# Design review: a nanobody against a bacteriophage protein

The target is a bacteriophage protein from Burkholderiaceae, or possibly one domain of it.

Target sequence: MIRTLPQPFVDALAVLDASIDSRNESLLDVLASIVHPDMICSLFDVCALEAEAKRVALRCIDYALTSGLDAEQSAALFAVIEPKIAGRF

Starting nanobody, numbered sequentially along the chain: QVQLQESGGGLVQAGGSLRLSCAVSGSVSHIHAYGWYRQAPGKQREFVASILSEDLTLYRDSVKGRFTISRDNAKNTVYLQMNSLKPEDTAVYYCNAASIELEAELERDTYWGQGTQVTVSS

This is the structural model for those sequences.
């Protein structure tokens, strides 16, 4: 399967890459909770996101609930975000 | 394969305005984000603004309300309108482009222009 991620997730990765001065860790948690069954995200933390990051998070959730990601897309996305989560430790 | 050329930098007094342009050429079909970064002497390069989709723009907090990123797809050009400039905005400004592609794994690349100097005098 050779393709790109659905647009909301491409946008989310770009937000994470661009947000050096206002890094949004909660967006990482949103993505992780979408692609990994053991990961969770608090809606309180989603509410605290900056407006643009929150809009992207909502689009990702909507896509995940209405269309869904396949297993390869989910695994590929998790592989990118997992080091970012781990890098906090 | 993707080339970025910045222009529009220069010397301006505090409170003034400049408009930076970034001409994009080459193979752009896989580009999903354009942005502006800046680097002052002795500091790390920092994010300024990004345009992701037509409805989604991002800004560093210190430039919100003063800077506007936009894109003209017909001209393959990205703009940064900088108003109410302050001396702390002095830096080399870089245009960048990011691509993302899923093949077995997610492949991500970043392309940079060579930069344009912006100097804001008090």

All structures and effects described here come from computational prediction, not measurement.

## Round 1: L56V, L102Q, L106E

In the binder's CDR2, L56 rests against target D11 and E52. In CDR3, L102 contacts target R3, T4 and Q73 and shares a backbone hydrogen bond with R3, while L106 lies against target L5, A76 and V80.

The edited binder is predicted to underperform the starting design by a wide margin, so that design remains the incumbent. No reliable pose emerges. Polar replacements for the CDR3 leucines plausibly cost hydrophobic packing, though the edits cannot be separated.

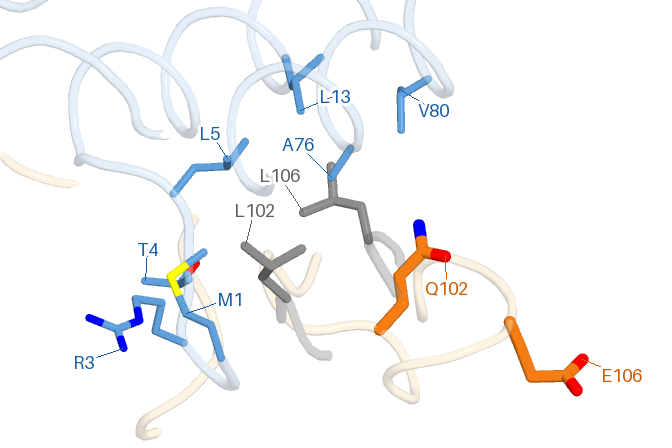
L102Q and L106E on the earlier pose near target R3, T4, L5, A76 and V80, with old side chains gray, new ones orange and target residues blue. Throughout, dashed lines are the polar contacts of just the one model drawn; the description keeps to bonds found in a majority of the models.

## Round 2: H30F, E54S, A104G

Binder H30 in CDR1, E54 in CDR2 and A104 in CDR3 have no consistent target contacts.

The predicted binding call is an improvement, and all three edits enter the incumbent. F30 meets target I2, S54 touches target Q7 and hydrogen-bonds to D11, and the G104 backbone hydrogen-bonds to target E72. Binder D61 gains a salt bridge to target R23, while binder L58 leaves target E52. A small hydroxyl probably suits acidic D11 better than glutamate does, but any of the edits could contribute.

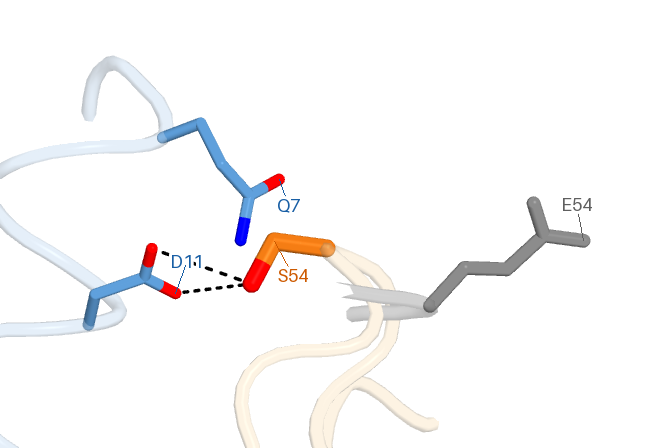
E54S beside target Q7 and D11, with the old binder overlaid on the new pose.

## Round 3: R108F

Binder R108, in CDR3, forms a salt bridge with target D17.

As I read the prediction, R108F is a non-event for binding, and it is not kept. F108 settles against target L13 and V80. The D17 bridge goes, as do binder D61's bridge to target R23 and binder I100's contact with target V10. The new hydrophobic packing seems to roughly offset these losses.

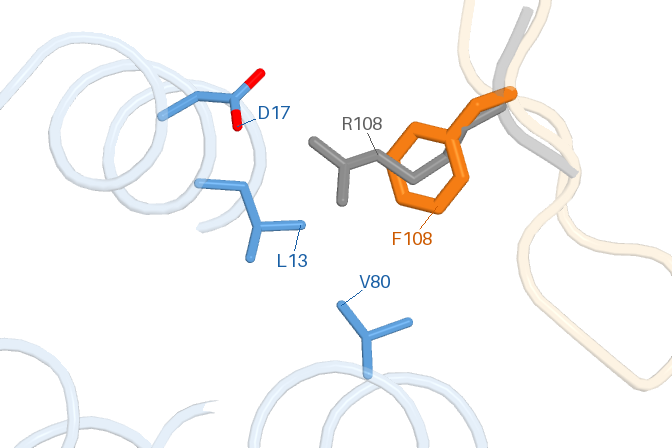
R108F among target L13, D17 and V80.

## Round 4: L52K, L102P, E103I

Binder L52, in CDR2, lies against target D11 and A14. L102 holds its backbone bond to target R3 and contacts R3, T4, E72 and Q73, while binder E103 only grazes E72.

In a word, the predicted result is worse, and by a lot. The incumbent stays, and the variant has no dependable pose. Proline lacks a backbone NH and restricts the loop, so it may disrupt the pairing with target R3. The other edits could also be responsible.

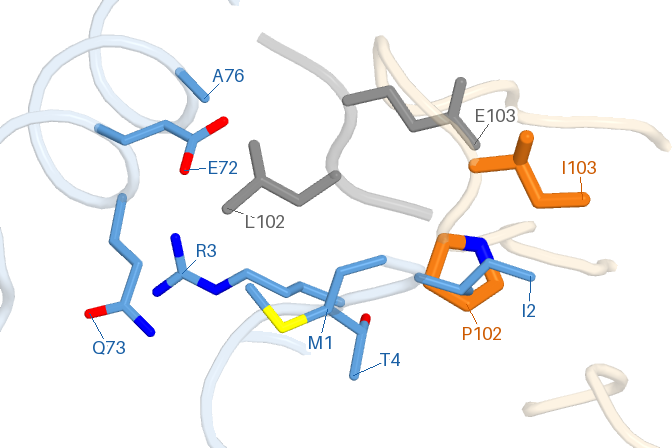
L102P and E103I on the earlier pose, near target R3, T4, E72 and Q73.

## Round 5: S54F

Binder S54 touches target Q7 and hydrogen-bonds to D11.

With S54F, the binder is expected to bind less well, so serine stays. F54 merely brushes target Q7 and cannot make the side-chain bond to D11. Binder S53 picks up target Q7 and binder L58 regains target E52, but a salt bridge from binder K64 to target E50 disappears. This single edit suggests that the site favors a small hydrogen-bond donor over a bulky ring.

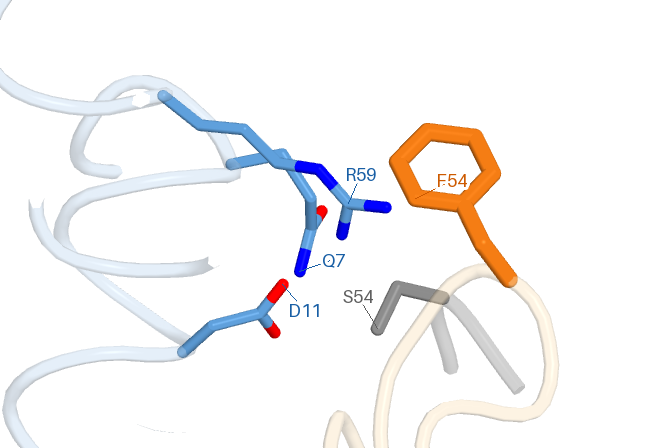
S54F near target Q7, D11 and R59.

## Round 6: L52R, L58V, G104D

Binder L52 contacts target D11 and A14, L58 in CDR2 rests on target V15, and the G104 backbone bonds to target E72.

This variant is predicted to fall far short of the incumbent and is dropped. With no trustworthy pose, the cause is open. Arginine may crowd the target helix, valine may lack the reach for V15, and aspartate may repel E72.

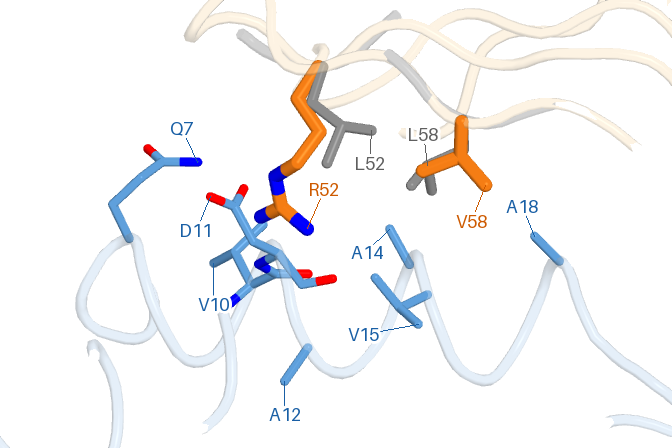
L52R and L58V on the earlier pose, along target D11, A14, V15 and A18.

## Round 7: F30Y, L106A, R108I

Binder F30 touches target I2, L106 covers target L5, A76 and V80, and R108 pairs with target D17.

The computed binding call is greatly weakened, and the incumbent holds. The complex has no convincing pose. Round 3 suggests the salt bridge is replaceable, at least with phenylalanine, so I suspect that alanine leaves the hydrophobic patch under position 106 unfilled. That edit is not tested alone.

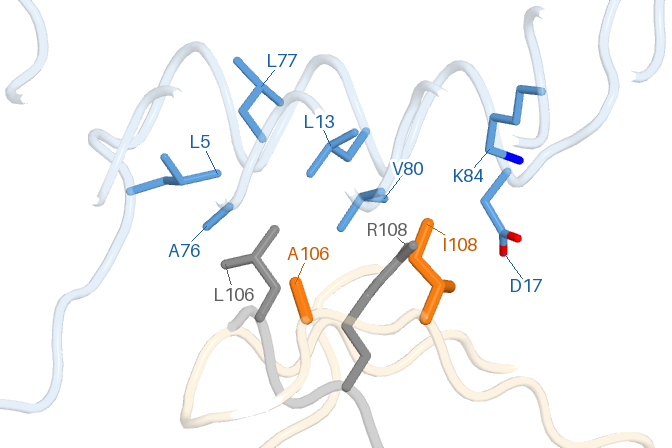
L106A and R108I near target L5, L13, D17, A76 and V80.

## Round 8: L102N

Binder L102 nestles among target R3, T4, E72 and Q73, with its backbone bonded to R3.

Going by the prediction, I see L102N as a large loss for binding, and leucine stays. This edit alone removes any reliable pose. Asparagine can still make backbone bonds, so the side chain appears to matter. Leucine probably packs against the nonpolar portions of these polar neighbors and helps hold the loop in place.

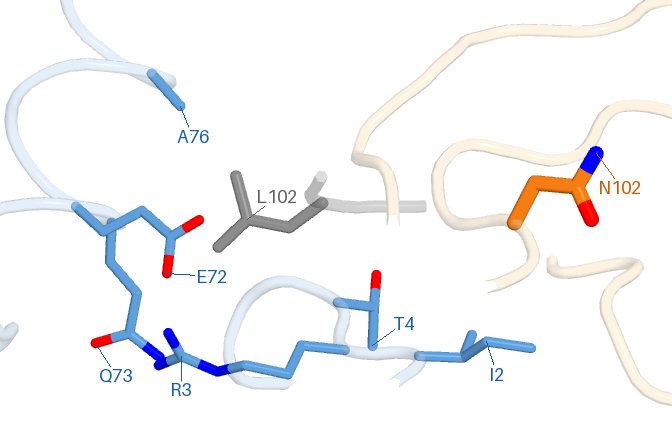
L102N on the earlier pose, among target R3, T4, E72 and Q73.

## Round 9: S54E, L102Y, E105T

Binder S54 engages target Q7 and D11, L102 sits by target R3, T4, E72 and Q73, and E105 in CDR3 skims target A76.

My summary of the prediction is "much worse", so nothing carries forward. No pose is dependable. The starting design docks with E54, so that reversion is unlikely to be the whole explanation. Tyrosine may fit poorly where leucine sat, and the effect of E105T is unknown.

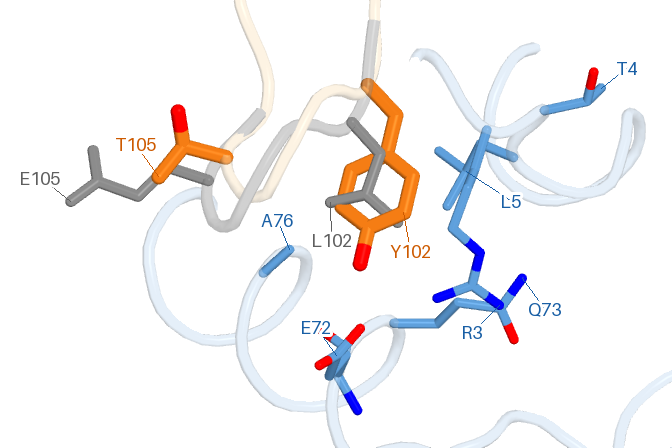
L102Y and E105T near target R3, T4, E72, Q73 and A76.

## Round 10: L52M, L102N, E105V

Binder L52 meets target D11 and A14, L102 occupies its site beside target R3, and E105 lightly touches target A76.

If these edits are made, the binder is expected to bind far worse, so the incumbent stands. The pose is unresolved. L102N does this alone in round 8, so we learn only that the other edits do not rescue it.

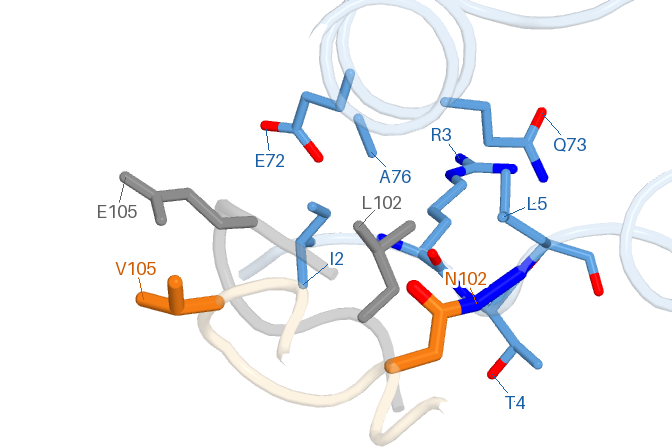
L102N and E105V near target R3, T4, E72, Q73 and A76.

## Round 11: T110H

Binder T110, near the end of CDR3, has no consistent contact with the target.

The binder with T110H is predicted to outbind the incumbent and replaces it. H110 makes no consistent contact either, so the contacts do not explain the gain.

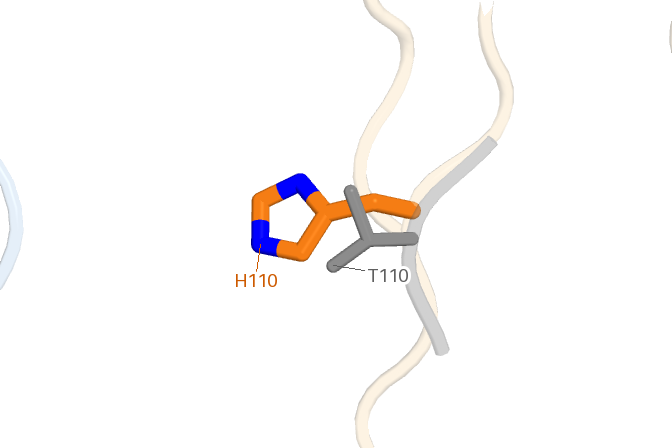
T110H, with no target residue close enough to be drawn.

## Round 12: F30S, L58Y, L102Y

Binder F30 rests on target I2, and L58 now spans target A14, V15 and A18. L102 retains its contacts with target R3, T4, E72 and Q73.

The modelled call is sharply weakened binding, and the edits are discarded. No credible pose is found. Serine gives up hydrophobic surface, and the tyrosines may be too bulky for sites that accommodate leucine. L102Y also appears in round 9, but never alone.

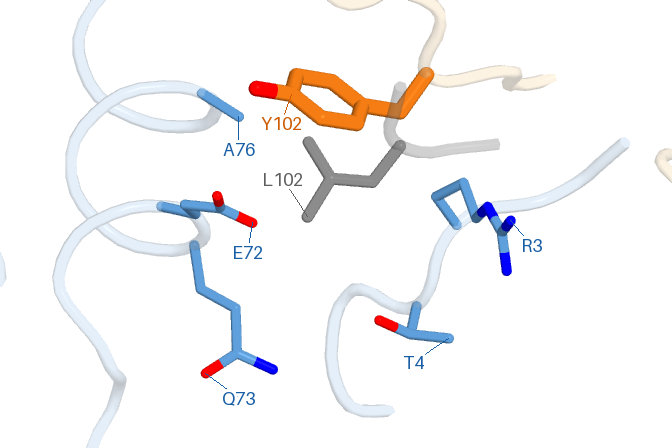
L102Y among target R3, T4, E72, Q73 and A76.

## Round 13: S54D, L58R, L106Y

Binder S54 contacts target Q7 and bonds to D11. L58 covers target A14, V15 and A18, and L106 covers target L5, A76 and V80.

I read this set as a large predicted loss, leaving the incumbent in place. The pose is uncertain, and each edit is suspect. Aspartate could repel target D11, arginine brings charge to a nonpolar surface, and tyrosine could overfill the patch around target L5.

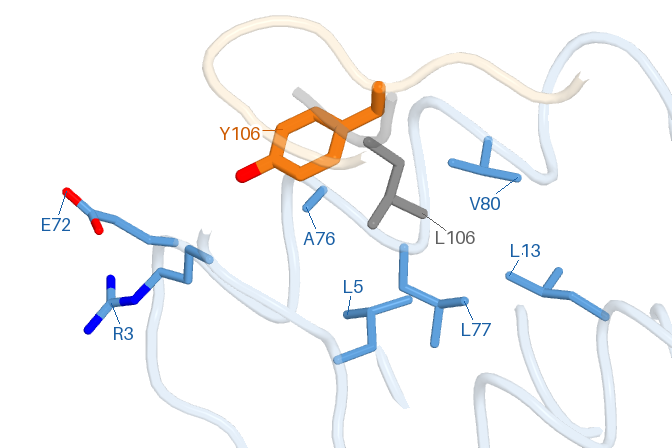
L106Y near target L5, A76, L77 and V80.

## Round 14: A98L, E103F, R108F

In the binder's CDR3, A98 has no consistent target contact, E103 grazes target E72, and R108 pairs with target D17.

In a word, the prediction is neutral, and the edits are not adopted. L98 reaches target A14, F103 meets target M1 and I2, and F108 trades the salt bridge for target L13 and V80. Binder I100 gains target L13, L106 gains target L77, and H110 hydrogen-bonds to target D17.

However, binder L58 leaves target A14, and target T4 loses both its backbone bond from I100 and its contact with L102. A looser hold on the target's N-terminal loop may cancel the added packing.

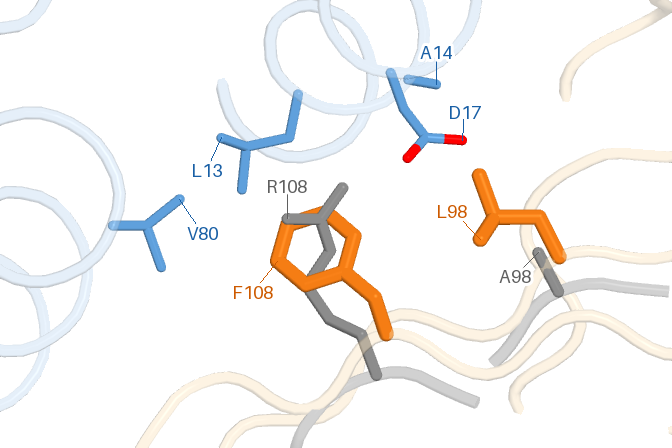
R108F and A98L near target L13, A14, D17 and V80.

## Round 15: F30Q, S54A, L58I

Binder F30 contacts target I2, S54 engages target Q7 and D11, and L58 spans target A14, V15 and A18.

With these edits, the binder is expected to bind much worse, and the incumbent is retained. Q30 hardly reaches target I2, A54 makes no consistent contact, and I58 keeps target V15 and A18 but misses A14. Binder I100 also loses its backbone bond to target T4. These losses probably add up, with shares that cannot be assigned.

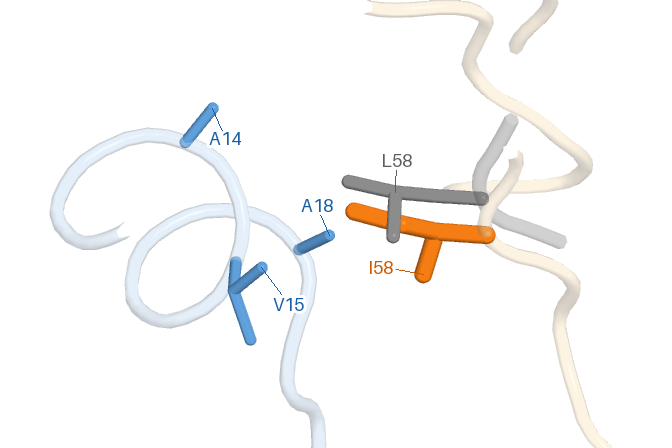
L58I beside target A14, V15 and A18.

## Round 16: H32S, A98L, R108F

Binder H32, in CDR1, rests against target V10. A98 has no consistent contact, and R108 bridges to target D17.

This binder is predicted to outperform the incumbent, and all three edits are kept. S32 only brushes target V10, L98 contacts target A14 and D17, and F108 lies against target L13 and V80. Binder S53 gains a hydrogen bond to target D11, L58 regains target E52, and I100 moves from target V10 to L13. Binder L52 and L58 both leave target A14.

Unlike in round 14, the contacts with target T4 survive alongside L98 and F108. The difference could come from adding H32S, retaining binder E103, or both.

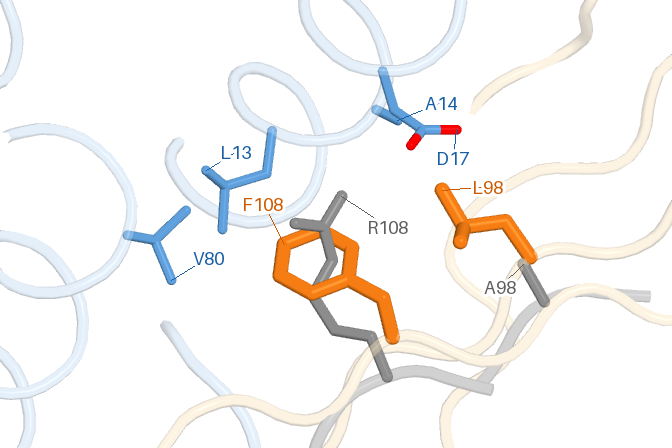
R108F and A98L beside target L13, A14, D17 and V80.

## What the target wants from a binder

The round 16 design is the best overall, carrying H30F, H32S, E54S, A98L, A104G, R108F and T110H. It is predicted to bind far better than the start, with moderate confidence in its interface.

Final sequence: QVQLQESGGGLVQAGGSLRLSCAVSGSVSFISAYGWYRQAPGKQREFVASILSSDLTLYRDSVKGRFTISRDNAKNTVYLQMNSLKPEDTAVYYCNALSIELEGELEFDHYWGQGTQVTVSS

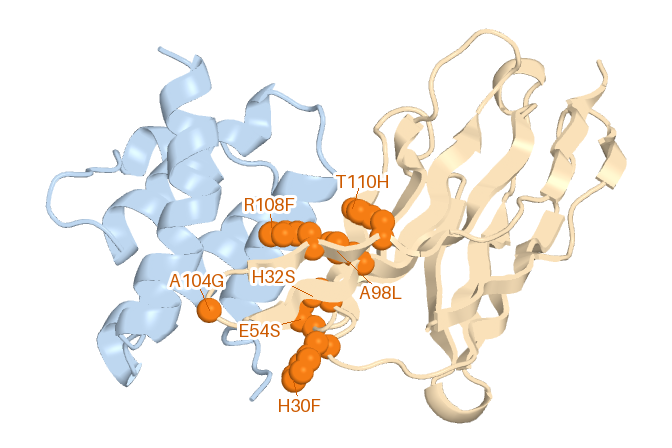
The final complex, with the target pale blue, the binder pale orange and side chains that differ from the start shown as orange spheres.

The predictions favor a CDR3 that grips the target's N-terminal loop, with backbone bonds from binder L102 to target R3 and from binder I100 to target T4. Leucine at 102 has the clearest support: asparagine alone causes a large predicted loss, and every other variant edited there also fares badly. Binder F30 adds an aromatic contact across target I2, R3 and T4.

They also favor hydrophobic cover on the target's helices. Binder L106 serves target L5, A76, L77 and V80, F108 serves target L13 and V80, L98 serves target A14, and L58 serves target V15. This evidence comes mostly from combined edits, and F108 alone is neutral.

The target's acidic residues appear to suit uncharged hydrogen-bond donors, with binder S53 and S54 at D11 and binder H110 at D17. That histidine's predicted benefit, however, appears before its bond does.

The predictions argue against replacing binder L102 or putting a bulky ring at 54. More tentatively, they disfavor acidic side chains facing target D11 and charged, shorter or bulkier replacements for binder L52, L58 and L106.